Client: The site is a mostly helical surface where acidic side chains lie among threonines and small hydrophobic residues. How does an antibody cover the greasy parts without burying unpaired charge? The target is a Mu-like prophage FluMu N-terminal domain-containing protein from Alphaproteobacteria.

Target sequence: MTGKFLIAATVAAGFWRCGRHFTESGIVVDGSDFTEEQWERLKAEAKLRVEEVPEDDDAGPDERAVRIAEGITTLSAEDFQRDGKPKLDSLNALLGDELGKITGAERDAVWRVVKEGGFEAPTASS

Starting Fv: VH: EVQLVESGGGLVQPGGSLRLSCAASGFTIEKYVMHWVRQAPGKGLEWVGALLFGGLISYNSNLKSRFTISRDTSKNTVYLQMNSLRAEDTAVYYCARGEGKGGQMNFAYWGQGTLVTVSS VL: DIQMTQSPSSLSASVGDRVTITCRASESVKKLVSWYQQKPGKAPKLLIYNANTLQSGVPSRFSGSGSGTDFTLTISSLQPEDFATYYCKQYRYSPLTFGQGTKVEIK

Consultant: Every structure and effect here comes from computational prediction, without measurement. Numbering is sequential along each chain. HC and LC mark the antibody's heavy and light chains; unmarked residues are the target's.

Client: The first candidate is HC V33Y/HC M105D/LC K30R. The original residues pack on T73, pack on E70 and hydrogen-bond to A93's backbone, respectively. Is it deleterious to binding?

Consultant: Yes, severely, in the prediction. No reliable pose emerges. Aspartate may repel E70, though the other swaps could be responsible.

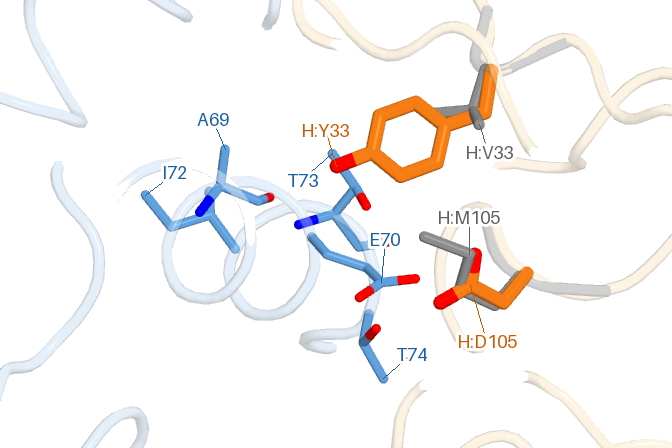
HC M105D and HC V33Y overlaid on the earlier pose near E70 and T73, with old side chains gray, new ones orange and target residues blue. Only one of the repeated predictions is pictured each time, with dashes for its possible hydrogen bonds; a bond that most other predictions lack is treated as absent in the text.

Client: HC F53 rests on T73, V114, G118 and F119, HC S58 hydrogen-bonds to E70, and LC Y93 grazes R67, D97 and E98. Would HC F53P/HC S58Q/LC Y93F lose grip?

Consultant: Yes, its predicted grip loosens drastically, leaving placement uncertain. Proline may both empty the hydrophobic patch and distort the loop.

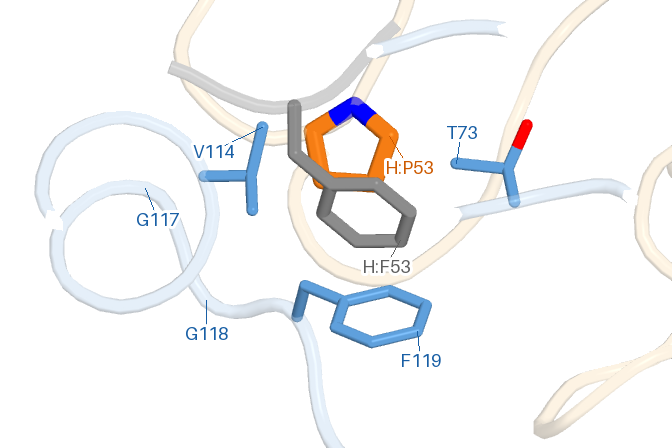
HC F53P overlaid on the earlier pose beside V114 and F119.

Client: HC M105 touches E70, LC L32 touches T74, and LC S94 touches R67. Is binding preserved in HC M105T/LC L32I/LC S94E?

Consultant: No, predicted binding is greatly reduced, with no dependable pose. Glutamate could pair with R67, but nearby E70 might repel it.

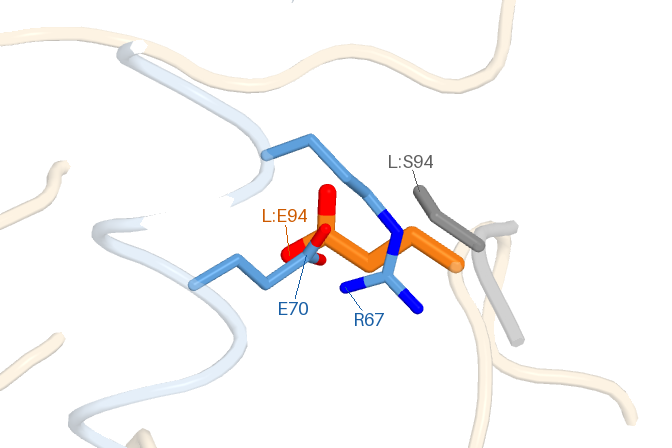
LC S94E overlaid on the earlier pose near R67 and E70.

Client: HC L52F/HC F53W/LC L32K alters the packing on A69 and E70, the F119 patch, and T74, respectively. Affinity-enhancing or affinity-reducing?

Consultant: Expected to be strongly reducing. The complex is unresolved; larger neighboring rings may crowd each other, or lysine may resist burial.

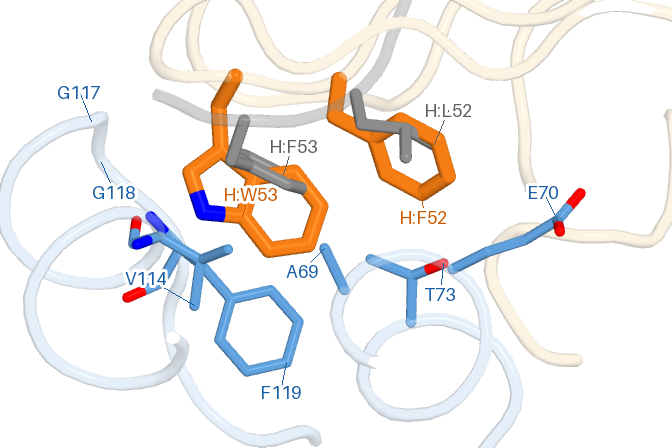
HC F53W and HC L52F overlaid on the earlier pose near E70 and F119.

Client: HC L56 meets V113, LC Y91 meets T74, and LC S94 meets R67. Would HC L56I/LC Y91R/LC S94K hurt how the binder sticks?

Consultant: Yes, it's predicted to hurt badly, and no contacts can be trusted. Losing the ring on T74 or adding positive charge near R67 might contribute.

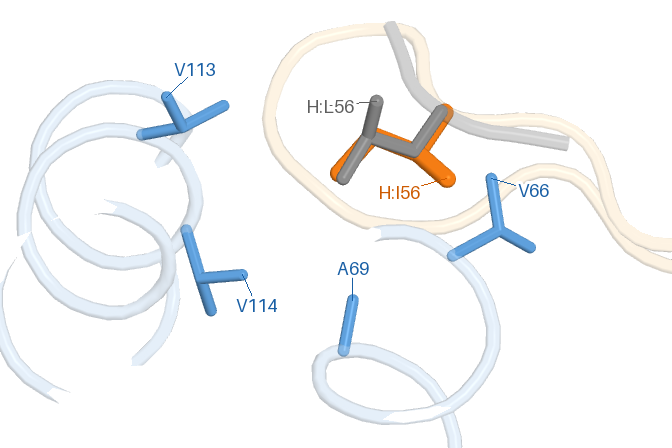
HC L56I near V66, A69, V113 and V114.

Client: HC M105 lies against E70, while LC K31 and LC V33 make no lasting contact. Briefly: HC M105Q/LC K31R/LC V33L and binding?

Consultant: Predicted to impair it sharply, with no convincing pose. The contacts don't explain why, and no swap is isolated.

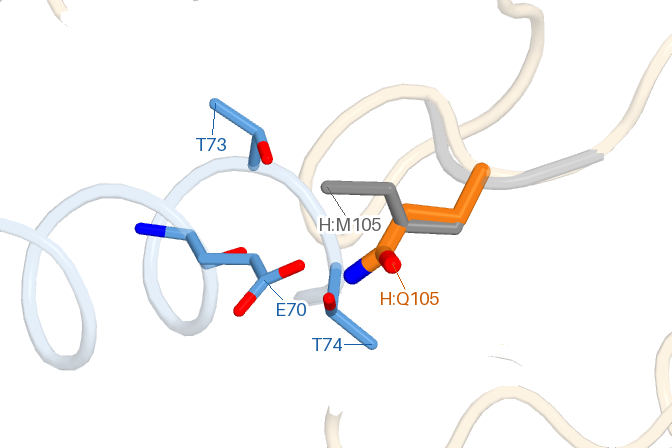
HC M105Q overlaid on the earlier pose near E70, T73 and T74.

Client: Is HC F53M alone deleterious, replacing the ring on T73, V114, G118 and F119?

Consultant: Yes, deleterious to predicted binding. Methionine keeps only F119. A flexible chain probably covers this patch less well than phenylalanine's flat face.

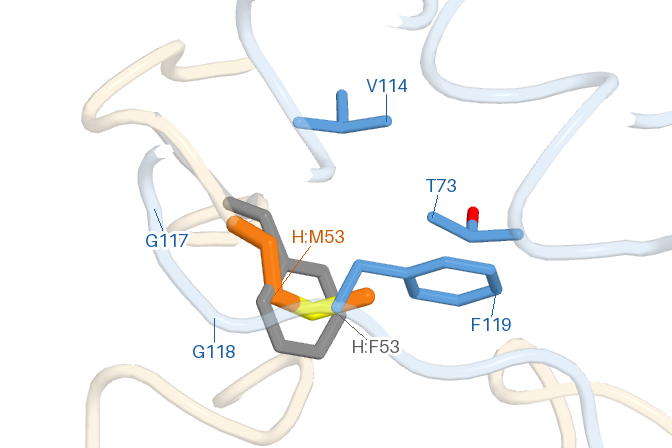
HC F53M beside T73, V114, G118 and F119.

Client: HC F53L/HC I57L/HC G103L changes that ring again, plus residues brushing V66 and T73, respectively. Would it lose grip?

Consultant: Yes, the modelled grip is far looser and the pose indeterminate. That fits a preference for phenylalanine, though losing the glycine could matter too.

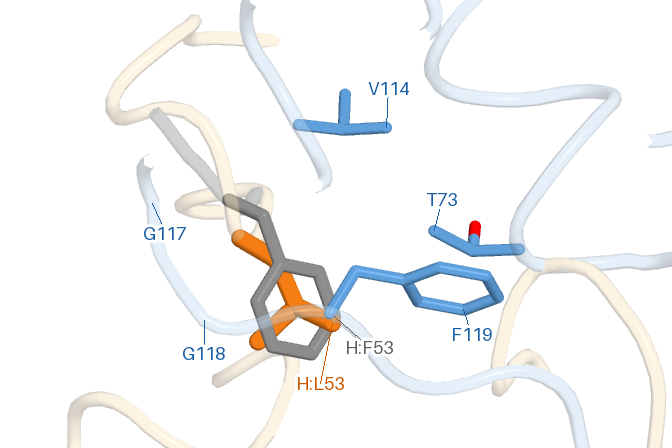
HC F53L overlaid on the earlier pose beside V114 and F119.

Client: HC G102 has no persistent target contact. Is binding preserved with HC G102Y?

Consultant: No, predicted binding collapses, without a credible pose. This single swap suggests that the CDR-H3 loop needs glycine's flexibility here or lacks room for a ring.

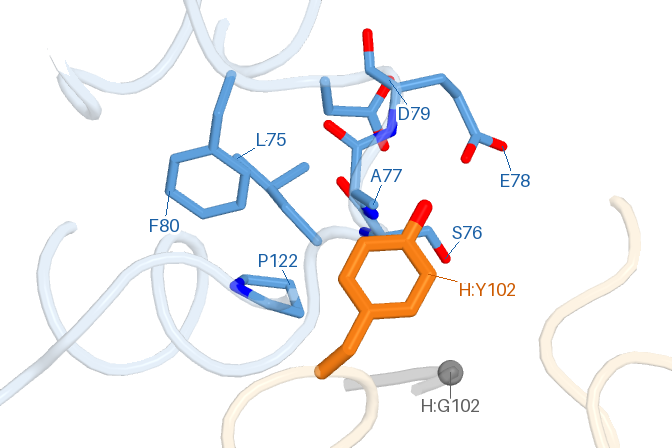
HC G102Y overlaid on the earlier pose near L75 through F80 and P122.

Client: HC G54 skims V113 and G117, HC G100 skims P122, and HC M105 packs on E70. Is HC G54N/HC G100W/HC M105S enhancing or reducing?

Consultant: Expected to reduce affinity greatly. No firm placement results. Tryptophan may be too bulky beside P122, but the blame can't be assigned.

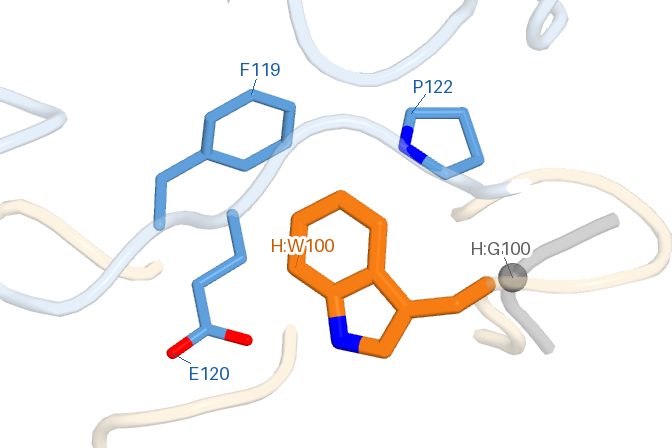
HC G100W overlaid on the earlier pose near F119, E120 and P122.

Client: HC L52 sits on A69 and E70, HC G103 grazes T73, and LC Y91 covers T74. Would HC L52M/HC G103Q/LC Y91G hurt?

Consultant: Yes, heavily, says the prediction, which settles on no pose. Removing the tyrosine plausibly leaves T74 poorly covered.

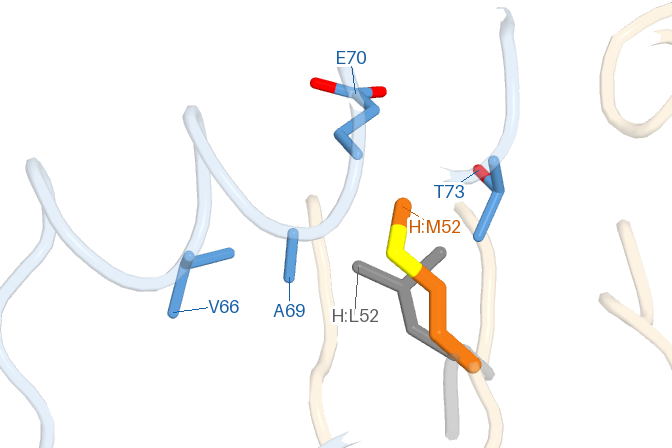
HC L52M overlaid on the earlier pose near A69 and E70.

Client: HC L52M/LC Y93L/LC S94D repeats the swap over A69 and E70 and changes two residues touching R67, LC Y93 only faintly. Its effect on binding?

Consultant: A large predicted impairment, with the arrangement again uncertain. Methionine is a recurring suspect, but aspartate near E70 is another. The starting design is still the current lead.

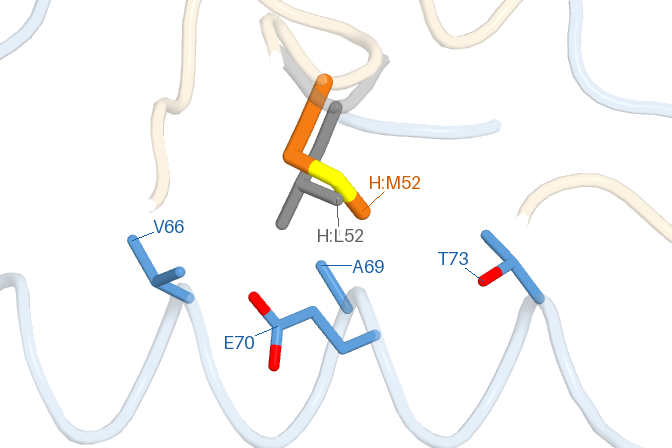
HC L52M near V66, A69, E70 and T73.

Client: Is HC G100S deleterious, given that the glycine hardly reaches P122?

Consultant: No, it's predicted to be advantageous and becomes the current lead. Serine also only brushes P122, so its contacts don't explain the gain. It might steady the loop while adding little bulk.

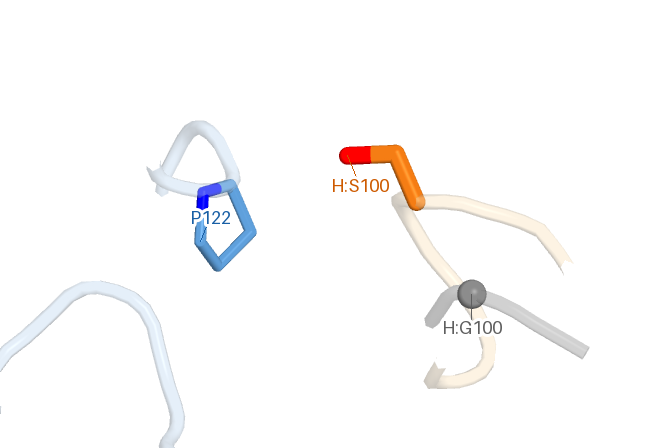
HC G100S near P122.

Client: On that lead, LC S94 packs against R67. Would LC S94L lose grip?

Consultant: Yes, the computed grip loosens greatly. Leucine packs on E70 instead, and the pose shifts. HC S58 loses its hydrogen bond to E70 and HC L56 leaves V113. A new salt bridge from HC K31 to E120 and a backbone hydrogen bond from HC K101 to A77 don't compensate. This polar spot seems to suit a small residue.

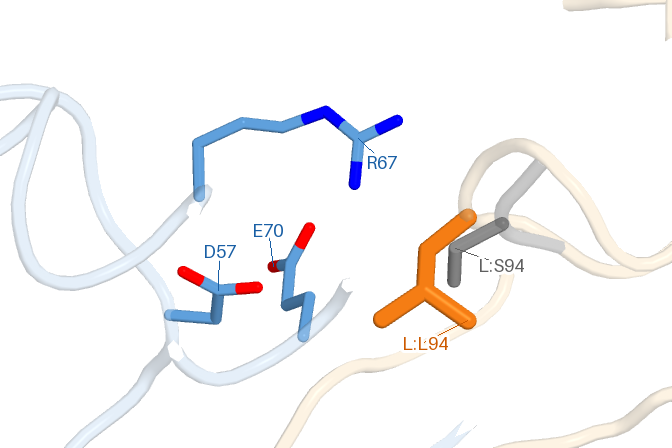
LC S94L with D57, R67 and E70.

Client: In the current lead, LC Y93 packs on E98. Is binding preserved with LC Y93F?

Consultant: Yes, essentially preserved in the prediction. Phenylalanine only grazes R67 and E98, so the hydroxyl seems to add little. The current lead keeps tyrosine.

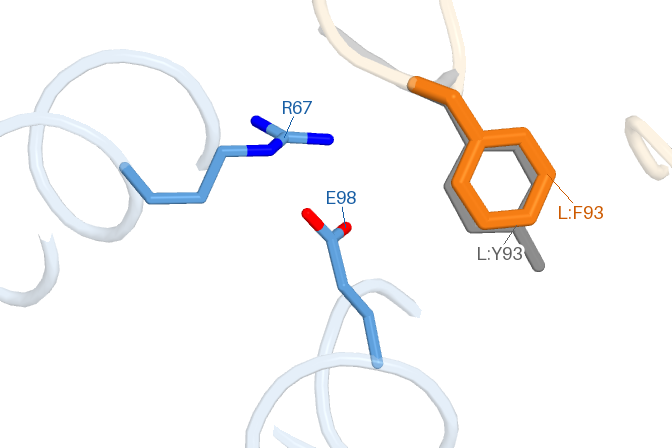
LC Y93F near R67 and E98.

Client: HC L56 packs on V113, HC I57 now on P54, and HC M105 on E70. Is HC L56Y/HC I57R/HC M105Q enhancing or reducing?

Consultant: Expected to enhance affinity, so it becomes the current lead. HC Y56 spreads across A65, V66, A69, V110, V113 and V114. HC R57 forms a salt bridge with D57, and HC Q105 hydrogen-bonds to T73 and packs on T74. Broader hydrophobic cover and matched polar partners plausibly help, though no swap earns the credit alone. HC M105Q also appeared in a much poorer candidate, so context matters.

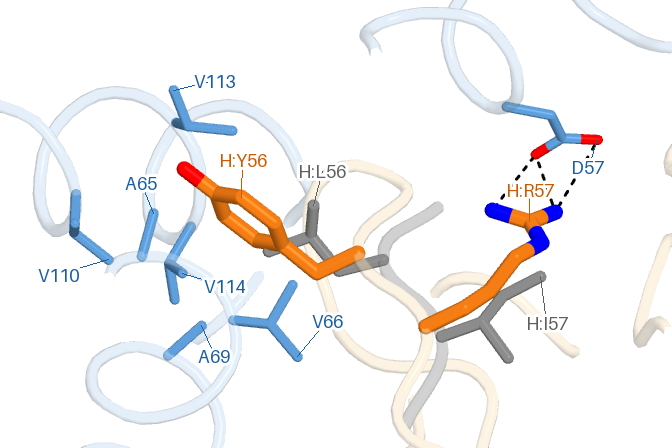
HC L56Y and HC I57R with D57, A65, V66, A69, V110, V113 and V114.

Client: Which design is best overall?

Consultant: That one, carrying HC L56Y/I57R/G100S/M105Q. Its predicted binding is far better than the start's, with a confidently modelled interface.

Final sequence: VH: EVQLVESGGGLVQPGGSLRLSCAASGFTIEKYVMHWVRQAPGKGLEWVGALLFGGYRSYNSNLKSRFTISRDTSKNTVYLQMNSLRAEDTAVYYCARGESKGGQQNFAYWGQGTLVTVSS VL: DIQMTQSPSSLSASVGDRVTITCRASESVKKLVSWYQQKPGKAPKLLIYNANTLQSGVPSRFSGSGSGTDFTLTISSLQPEDFATYYCKQYRYSPLTFGQGTKVEIK

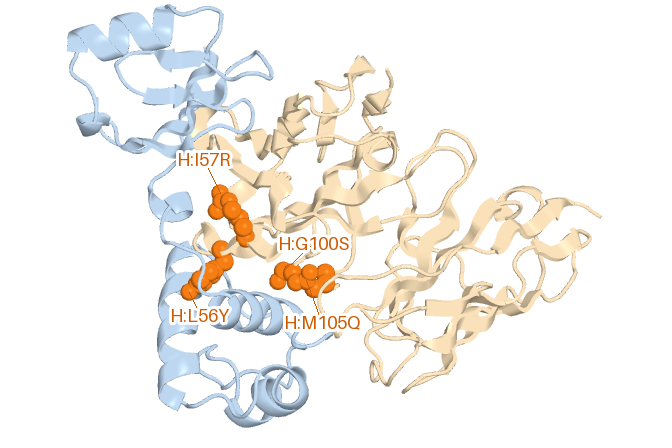
The final complex, target pale blue and binder pale orange, with changed side chains as orange spheres.

Client: So what does this target want?

Consultant: The predictions favor aromatic cover on its hydrophobic surfaces: HC F53 over V114 and F119, HC Y56 across the patch around A69 and V113, and LC Y91 on T74. Around these they favor complementary charges, with HC R57 at D57, HC K64 at E63, HC R19 at E51 and LC R92 at D97. Small hydroxyl side chains, HC S58 and LC S94, hydrogen-bond to E70, while HC Q105 offers an amide to T73. Serine is preferred to glycine at HC 100, and LC 93 accepts tyrosine or phenylalanine.

Single swaps argue against methionine at HC 53, tyrosine at HC 102 and leucine at LC 94. Acidic residues near E70 and large replacements for other loop glycines also look unfavorable, but that evidence comes only from combined swaps.